# Minibinder variants against a Lactobacillales phosphoribosylanthranilate isomerase

The target was phosphoribosylanthranilate isomerase from Lactobacillales.

Target sequence: MNEHLHKEFLKIVSEMNKLNIIPLLLGSFGLEKVTNKSWQASDIDIYLIDEEVLNNQYEDIQKILIDRNYVKSLDSYRTYVKDNVEVEYKSFFEFQKFVKIDKEKLNLIRKEGVQYYLPTLEQFIEIYSSSVRDPKRKGKKQKDAKKLKYLKEM

Starting binder sequence: MNVEKYSDYQLMKGLYIVKKYSKGDPEFNKILSEFLKTILLTKKQMQDFIRKHYDKFIKYLEAAQ

This is the structural model for those sequences.
């Protein structure tokens, strides 16, 4: 397990929870937590379920990362970088245009003094199935196909 | 375009789109790139930048469509 990535994640989520924000963790790091398997995650993909967070509290959640010495990317409007860790703030509403994920079925995790959502195994299968079929998702199809195959064989 | 109607997240997205499509305008691209290096980029700062550079912002935002 990547202890550094996990430690950063917990500190970021703790600060969000103080603002009454419970984020959704997706991407490879979220998959590691669901499968208890390393996928060599180096990114923290944080989705905001409530679009009002992005609309009305974006300064506040930027400050969480800036106060932890992250630097805003010049290549991506939603990416912050510190050393070898990238954190992205993503819209769940916009993500739903890619794949329909029932937010009422998300798993609420209450561990280590924080709260966050994880998708179910089935929801990850839906996510990676959609990713493999998306012609615009170049460069990641082989990795996502491996993840999908693993999930289906569990 | 009424910049007051957009959230800071939406304004940030628009500025990065304009940065991408303004690479053929190196003086403006440099100005925008330096602006985006601001440590904590506020809604007011983005609105002010867009108002100051409105013609170029709209030009490159429309080119992205």
């Amino acid at each position: 397990m990547n202890e550094h990535l996990h430690k950063e994640f917990l500190k970021i989520v703790s600060e969000m929870n103080k603002l009454n924000i419970i984020p959704l963790l997706l991407g490879s790091f979220g998959l590691e937590k669901v499968t208890n398997k390393s996928w060599q995650a180096s990114d923290i993909d944080i989705y905001l379920i409530d679009e009002e967070v992005l609309n009305n509290q974006y300064e506040d959640i930027q400050k969480i990362l800036i106060d932890r010495n992250y630097v805003k990317s010049l290549d991506s409007y939603r990416t912050y970088v510190k050393d070898n860790v990238e954190v992205e703030y993503k819209s769940f509403f916009e993500f739903q245009k890619f794949v329909k994920i029932d937010k009422e079925k998300l798993n609420l995790i209450r561990k280590e003094g924080v709260q966050y959502y994880l998708p179910t195994l089935e929801q990850f299968i839906e996510i990676y199935s959609s990713s493999v079929r998306d012609p615009k998702r170049k460069g990641k199809k082989q990795k996502d196909a491996k993840k999908l195959k693993y999930l289906k064989e569990m | 375009m009424n910049v007051e109607k957009y959230s800071d997240y939406q304004l940030m997205k628009g500025l990065y789109i304009v940065k991408k499509y303004s690479k053929g305008d190196p003086e403006f691209n440099k100005i925008l790139s330096e602006f985006l290096k601001t440590i904590l980029l506020t809604k007011k700062q983005m609105q002010d930048f867009i108002r100051k550079h409105y013609d170029k912002f709209i030009k490159y935002l429309e080119a992205a469509q």

All structures and binding outcomes here were predicted by computer, not measured.

## 1. Y16T and K43R

The starting binder was the first baseline. Its Y16, in helix 1, lay along the target's S73–Y77 loop and hydrogen-bonded to the S73 backbone, while K43 in helix 3 only grazed target E59. Relative to the baseline, Y16T with K43R was predicted to bind far worse. The variant could not be placed reliably, possibly because threonine was too small to cover the loop.

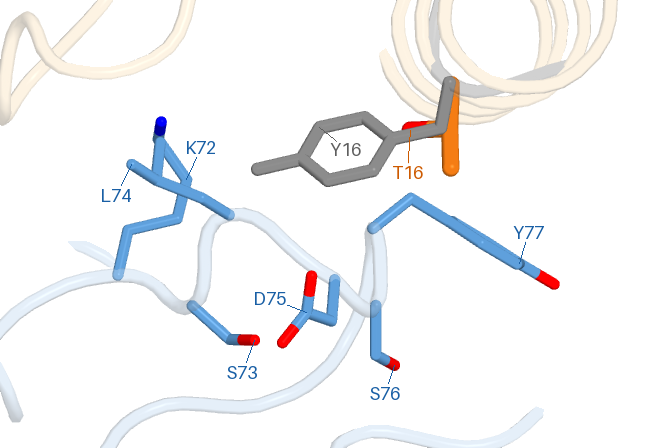
Y16T laid onto the baseline's pose beside target K72–Y77, with the old side chain gray, the new one orange and target residues blue. Throughout, dashed lines are the polar contacts of just the one model drawn; some don't hold up in repeat predictions, and the text doesn't count them.

## 2. Y16I and K37F

Isoleucine replaced the binder's loop-covering Y16, and phenylalanine replaced K37 in helix 2, which rested on target L74. Incorporating both was predicted to reduce affinity sharply. Again no dependable pose emerged, suggesting that hydrophobicity could not substitute for a flat ring at 16, though K37F may have contributed.

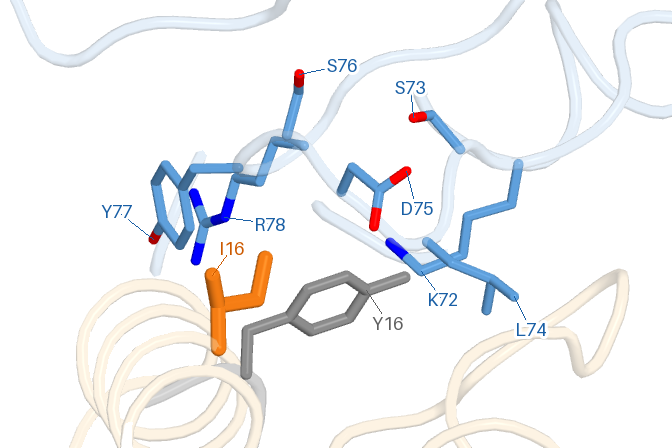
Y16I beside target residues K72–R78.

## 3. K19R and A63E

Binder K19 in helix 1 hydrogen-bonded to the backbone of target L74, whereas A63 in helix 3 had no lasting contact. Binding-wise, the variant was modelled as essentially unchanged, and it was not kept. R19 made the same bond and E63 stayed off the interface, so either basic donor seemed adequate at 19.

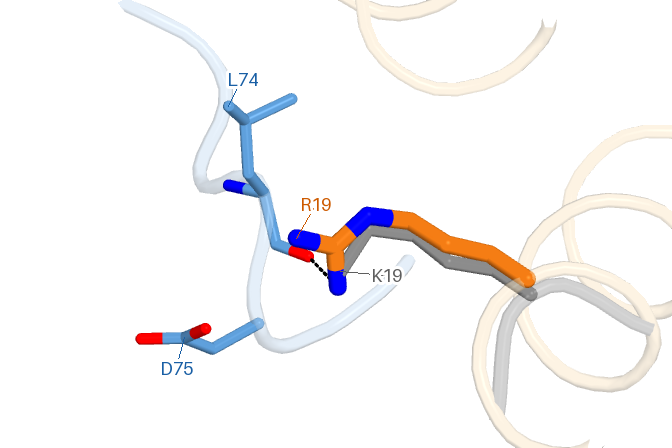
K19R with target L74 and D75.

## 4. I39P and L40I

Both replacements fell in the binder's loop after helix 2, where I39 touched target I66 and L40 touched Q62 and I66. The pair was expected to strengthen the complex, and this variant became the baseline.

P39 still met I66, while I40 lay against E59, K63 and I66 on the target helix. The backbone of binder T38 gained a hydrogen bond to target K72, which lost its contact with binder M12. Proline and a β-branched residue both restrict backbone motion, so together they may have held the loop in a useful shape.

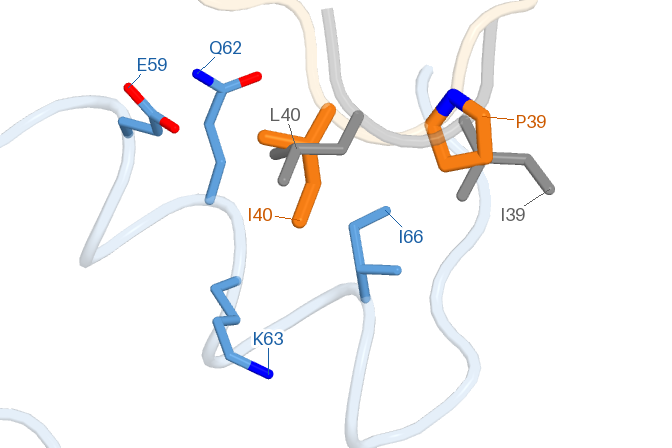
L40I and I39P with target E59, Q62, K63 and I66.

## 5. Y16V and L41Y

Binder Y16 still covered the target's S73–Y77 loop, and binder loop residue L41 brushed target Q62 and K72. The variant showed greatly reduced predicted binding. There was no trustworthy pose to inspect, but valine, like threonine and isoleucine, probably offered the loop too little surface. Any cost of L41Y could not be separated out.

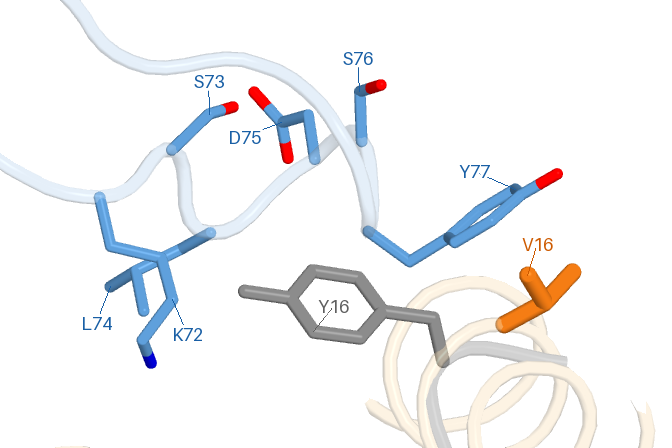
Y16V laid onto the baseline's pose, with target K72–Y77.

## 6. K13Q and I40V

Binder K13 in helix 1 leaned on target Y77, and I40 on target E59, K63 and I66. The mutant was predicted to bind about as avidly as the baseline, which stayed in place. Q13 kept the Y77 contact, V40 retained its neighbours and added Q62, and the binder's L41 backbone gained a hydrogen bond to Q62. A smaller β-branched residue apparently sufficed at 40.

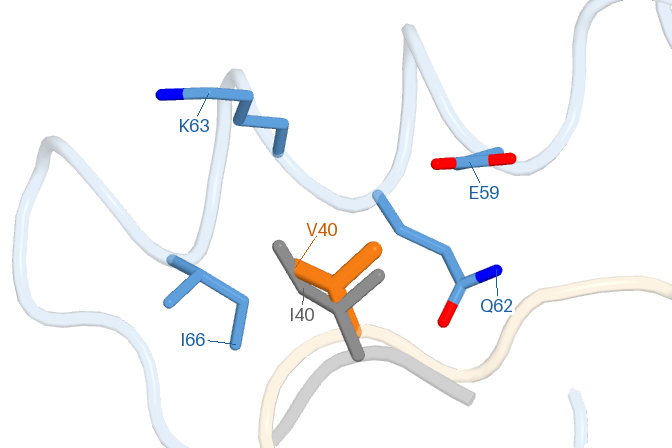
I40V with target E59, Q62, K63 and I66.

## 7. Y16M and K19I

These replacements removed the binder side chains that hydrogen-bonded to the target backbone at S73 and L74. Relative to the baseline, computed binding was far worse, and no reliable arrangement was found. Flexible methionine may have been a poor stand-in for a ring, and isoleucine's side chain cannot donate a hydrogen bond, so either could have been responsible.

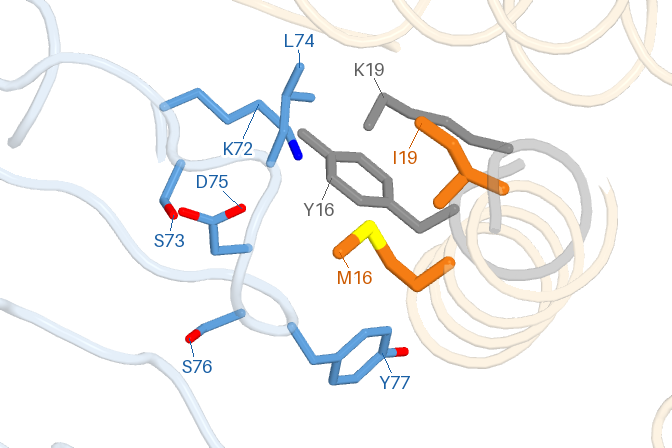
Y16M and K19I along target K72–Y77.

## 8. Y9D and S33T

Binder Y9 in helix 1 sat among target L54, Y58 and Y77 and hydrogen-bonded to the Y89 backbone. S33 in helix 2 skimmed target L74. Incorporating Y9D and S33T was predicted to boost affinity, and both were carried forward.

D9 kept L54 and Y58 and formed a salt bridge with target R78, despite lying near the like-charged E94. Binder M12 gained contact with target Y58, binder I40 reached Q62, and binder K19 paired with D75. Since T33 remained marginal, the new charge pairing seemed the likelier explanation.

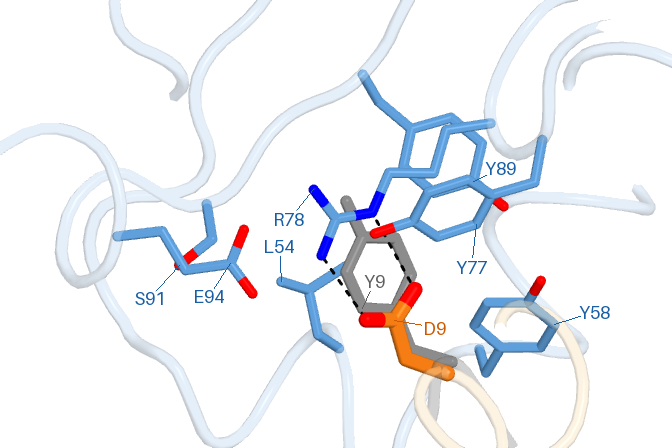
Y9D among target L54, Y58, Y77, R78, Y89 and E94.

## 9. K13Q and I40M

In this baseline, binder K13 touched target Y77, and I40 touched target Q62, K63 and I66. Binding-wise, the variant was predicted to be impaired. Q13 and M40 kept the same partners, so the contacts did not explain the loss. K13Q had been tolerated alongside valine, which hinted that position 40 preferred a compact, branched residue to a flexible one.

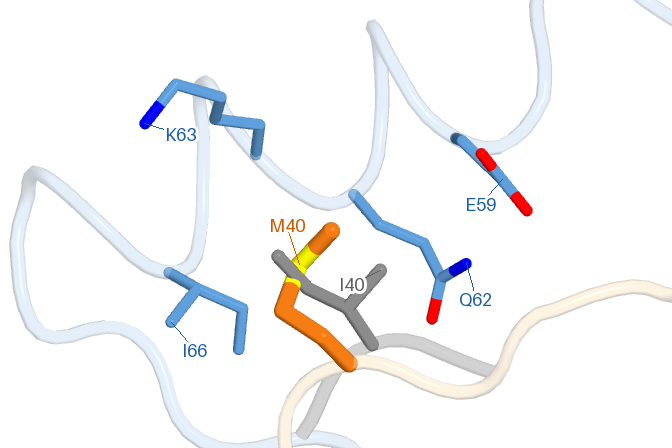
I40M with target E59, Q62, K63 and I66.

## 10. D9S and K37R

Binder D9 paired with target R78 and touched L54 and Y58, while K37 lay on target L74. The replacements were expected to weaken the complex greatly. S9 retained only L54, R37 stayed on L74, and binder I40 lost Q62. Neutral serine could not form the R78 salt bridge, probably the main cost.

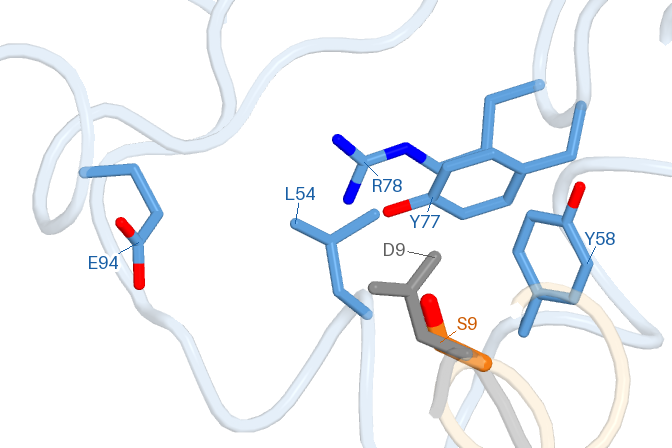
D9S with target L54, Y58, Y77, R78 and E94.

## 11. D8L and T42V

Binder D8 in helix 1 touched target Y58 and sat near the like-charged E59, which binder loop residue T42 also contacted. The variant showed reduced binding in the model. L8 met Y58 and E59, V42 kept E59, and binder M12 lost Y58. Any relief of charge repulsion was perhaps outweighed by placing nonpolar groups beside a carboxylate.

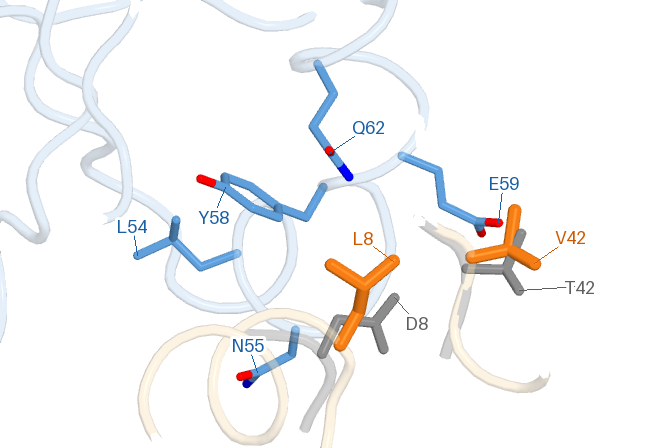
D8L and T42V with target L54, N55, Y58, E59 and Q62.

## 12. M12E and L41S

Binder M12 in helix 1 nestled against target Y58 and Y77, and the L41 backbone hydrogen-bonded to target Q62. The mutant was predicted to bind far less avidly than the baseline, and its position on the target was uncertain. Burying glutamate against aromatic rings was probably costly, and serine may also have loosened the binder's loop.

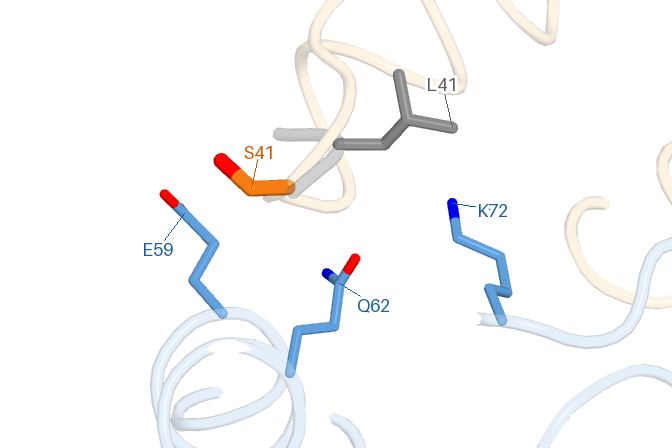
L41S laid onto the baseline's pose, with target E59, Q62 and K72.

## 13. M12L and T38Q

Leucine replaced binder M12 beside target Y58 and Y77, and glutamine replaced loop residue T38, whose backbone bonded to target K72. Relative to the baseline, the variant was predicted to bind worse. Both new residues preserved those contacts, but binder D9 lost its packing against L54 and Y58. Branched leucine may have seated helix 1 differently from the more pliable methionine.

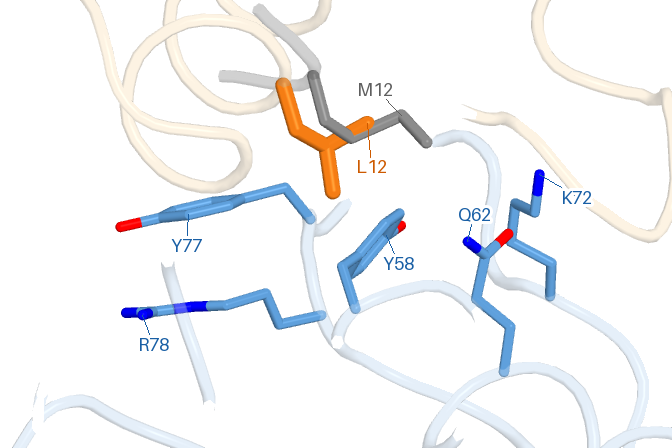
M12L with target Y58, Q62, K72, Y77 and R78.

## 14. L36F and L41F

Binder L36 in helix 2 and L41 in the loop made backbone hydrogen bonds to target K72 and Q62, respectively. Incorporating both phenylalanines cut computed affinity sharply.

F36 lost the K72 bond and touched L74 instead, while F41 kept its bond and pressed against K72. Binder D9 lost Y58, K19 lost its bond to L74, and D8 was no longer near E59. The added bulk seemed to have shifted the binder, disturbing even helix 1.

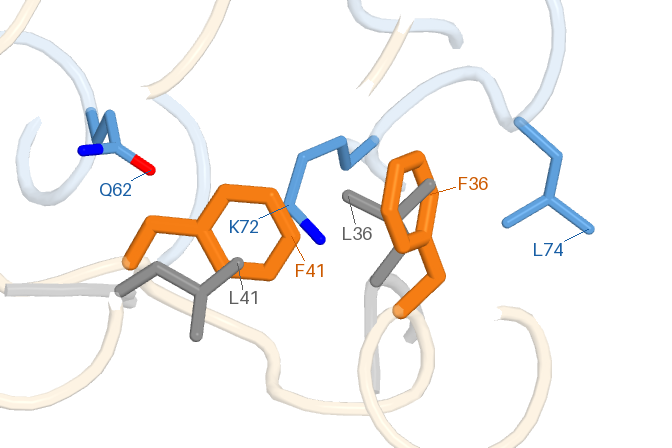
L41F and L36F with target Q62, K72 and L74.

## 15. D8L and T38K

Binder D8, next to target Y58 and E59, again became leucine, this time with lysine replacing T38, whose backbone bonded to target K72. Predicted binding was impaired. L8 touched Y58 and E59, and K38 kept the backbone bond, so no lost contact accounted for it. Both D8L variants had now fallen short, suggesting a preference for aspartate, although K38 might also have been repelled by K72.

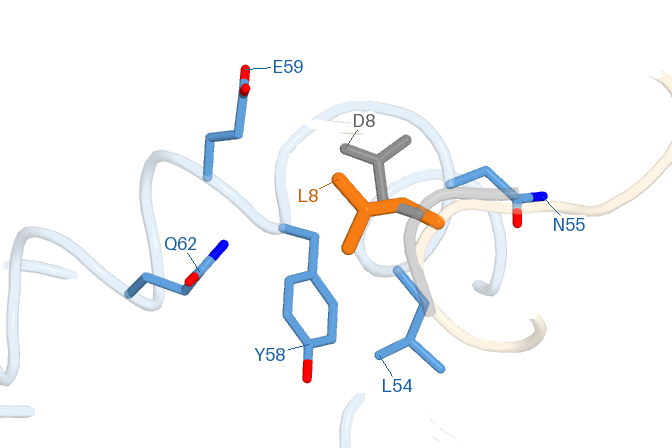
D8L with target L54, N55, Y58, E59 and Q62.

## 16. Y16W and L36E

Binder Y16 spanned target S73–Y77 and bonded to the S73 backbone, while the L36 backbone bonded to target K72. These replacements were expected to strengthen the complex, and the variant became the baseline.

W16 covered D75, S76 and Y77 without the S73 bond, and E36 kept the K72 bond. Binder D8 drew away from E59, settled against N55 and made backbone-to-backbone hydrogen bonds with L54 and N55. Binder D9 lost its packing on L54, and M12 lost Y77. The broader ring may have reseated helix 1, and glutamate may have suited the positive charge of K72, but neither was tested alone.

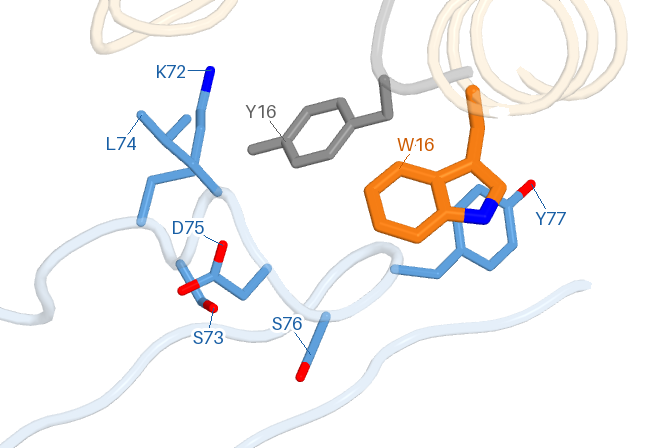
Y16W beside target K72–Y77.

## 17. D8A and D9Y

Binder D8 now lay along target L54–Y58, its side chain hydrogen-bonding to the Q57 and Y58 backbone. D9 bonded to target L54 and Y58 and paired with R78. The variant showed much weaker predicted binding.

A8 touched only Y58, and Y9 lay against L54, Y58, Y77 and S91. Binder M12 and K13 moved onto Y77, leaving Q62 and E94, respectively. The aromatic packing apparently could not repay the lost hydrogen bonds and salt bridge.

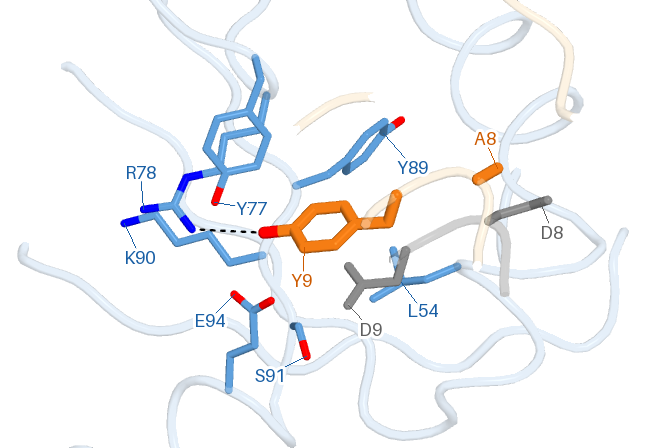
D9Y and D8A with target L54, Y77, R78, Y89, S91 and E94.

## 18. D8A and W16Y

Alanine again replaced binder D8 along target L54–Y58, while W16, on target D75–Y77, returned to tyrosine. The mutant was predicted to bind far less avidly than the baseline and had no well-defined pose. Tyrosine had supported a pose in earlier baselines, so suspicion fell on losing D8's hydrogen bonds, perhaps compounded by the smaller ring.

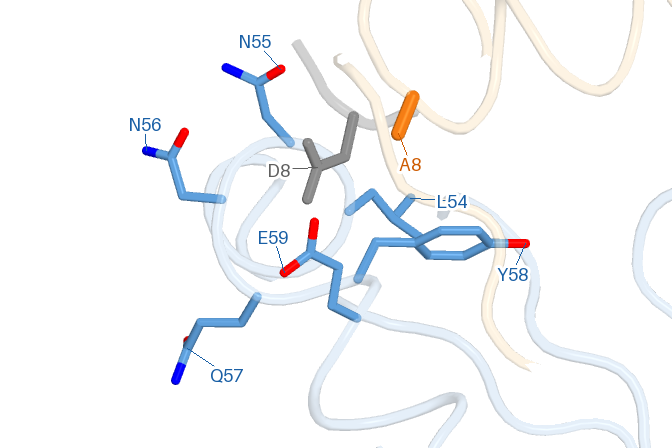
D8A beside target L54–E59.

## What this target wants from a binder

Variant 16 was the best overall, with predicted binding far better than the start. It carried Y9D, Y16W, S33T, L36E, I39P and L40I.

Final binder sequence: MNVEKYSDDQLMKGLWIVKKYSKGDPEFNKILTEFEKTPILTKKQMQDFIRKHYDKFIKYLEAAQ

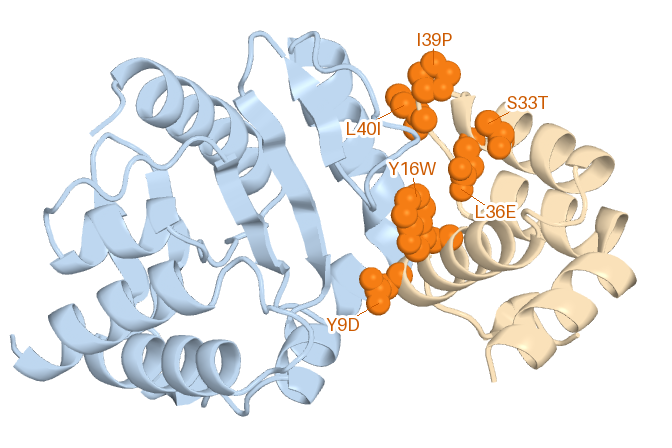
The final complex, with the target pale blue, the binder pale orange and side chains that differ from the start as orange spheres.

Replacements always came in pairs, so preferences at single positions were inferred. In binder helix 1, the predictions favored a large aromatic residue at 16 against target D75–Y77, with tryptophan in the best design. They also favored aspartate at 8 for the target backbone around Q57 and Y58, aspartate at 9 for R78, methionine at 12 against Y58, and lysine or arginine at 19 for the L74 backbone.

In the binder's loop, they favored proline at 39 with isoleucine or valine at 40, facing the target helix around Q62 and K63. Binder positions 36, 38 and 41 contributed backbone hydrogen bonds to target K72 and Q62, so local shape probably mattered there.

The predictions argued against nonaromatic residues at 16, removing either aspartate, glutamate or leucine at 12, methionine at 40, and phenylalanines at both 36 and 41.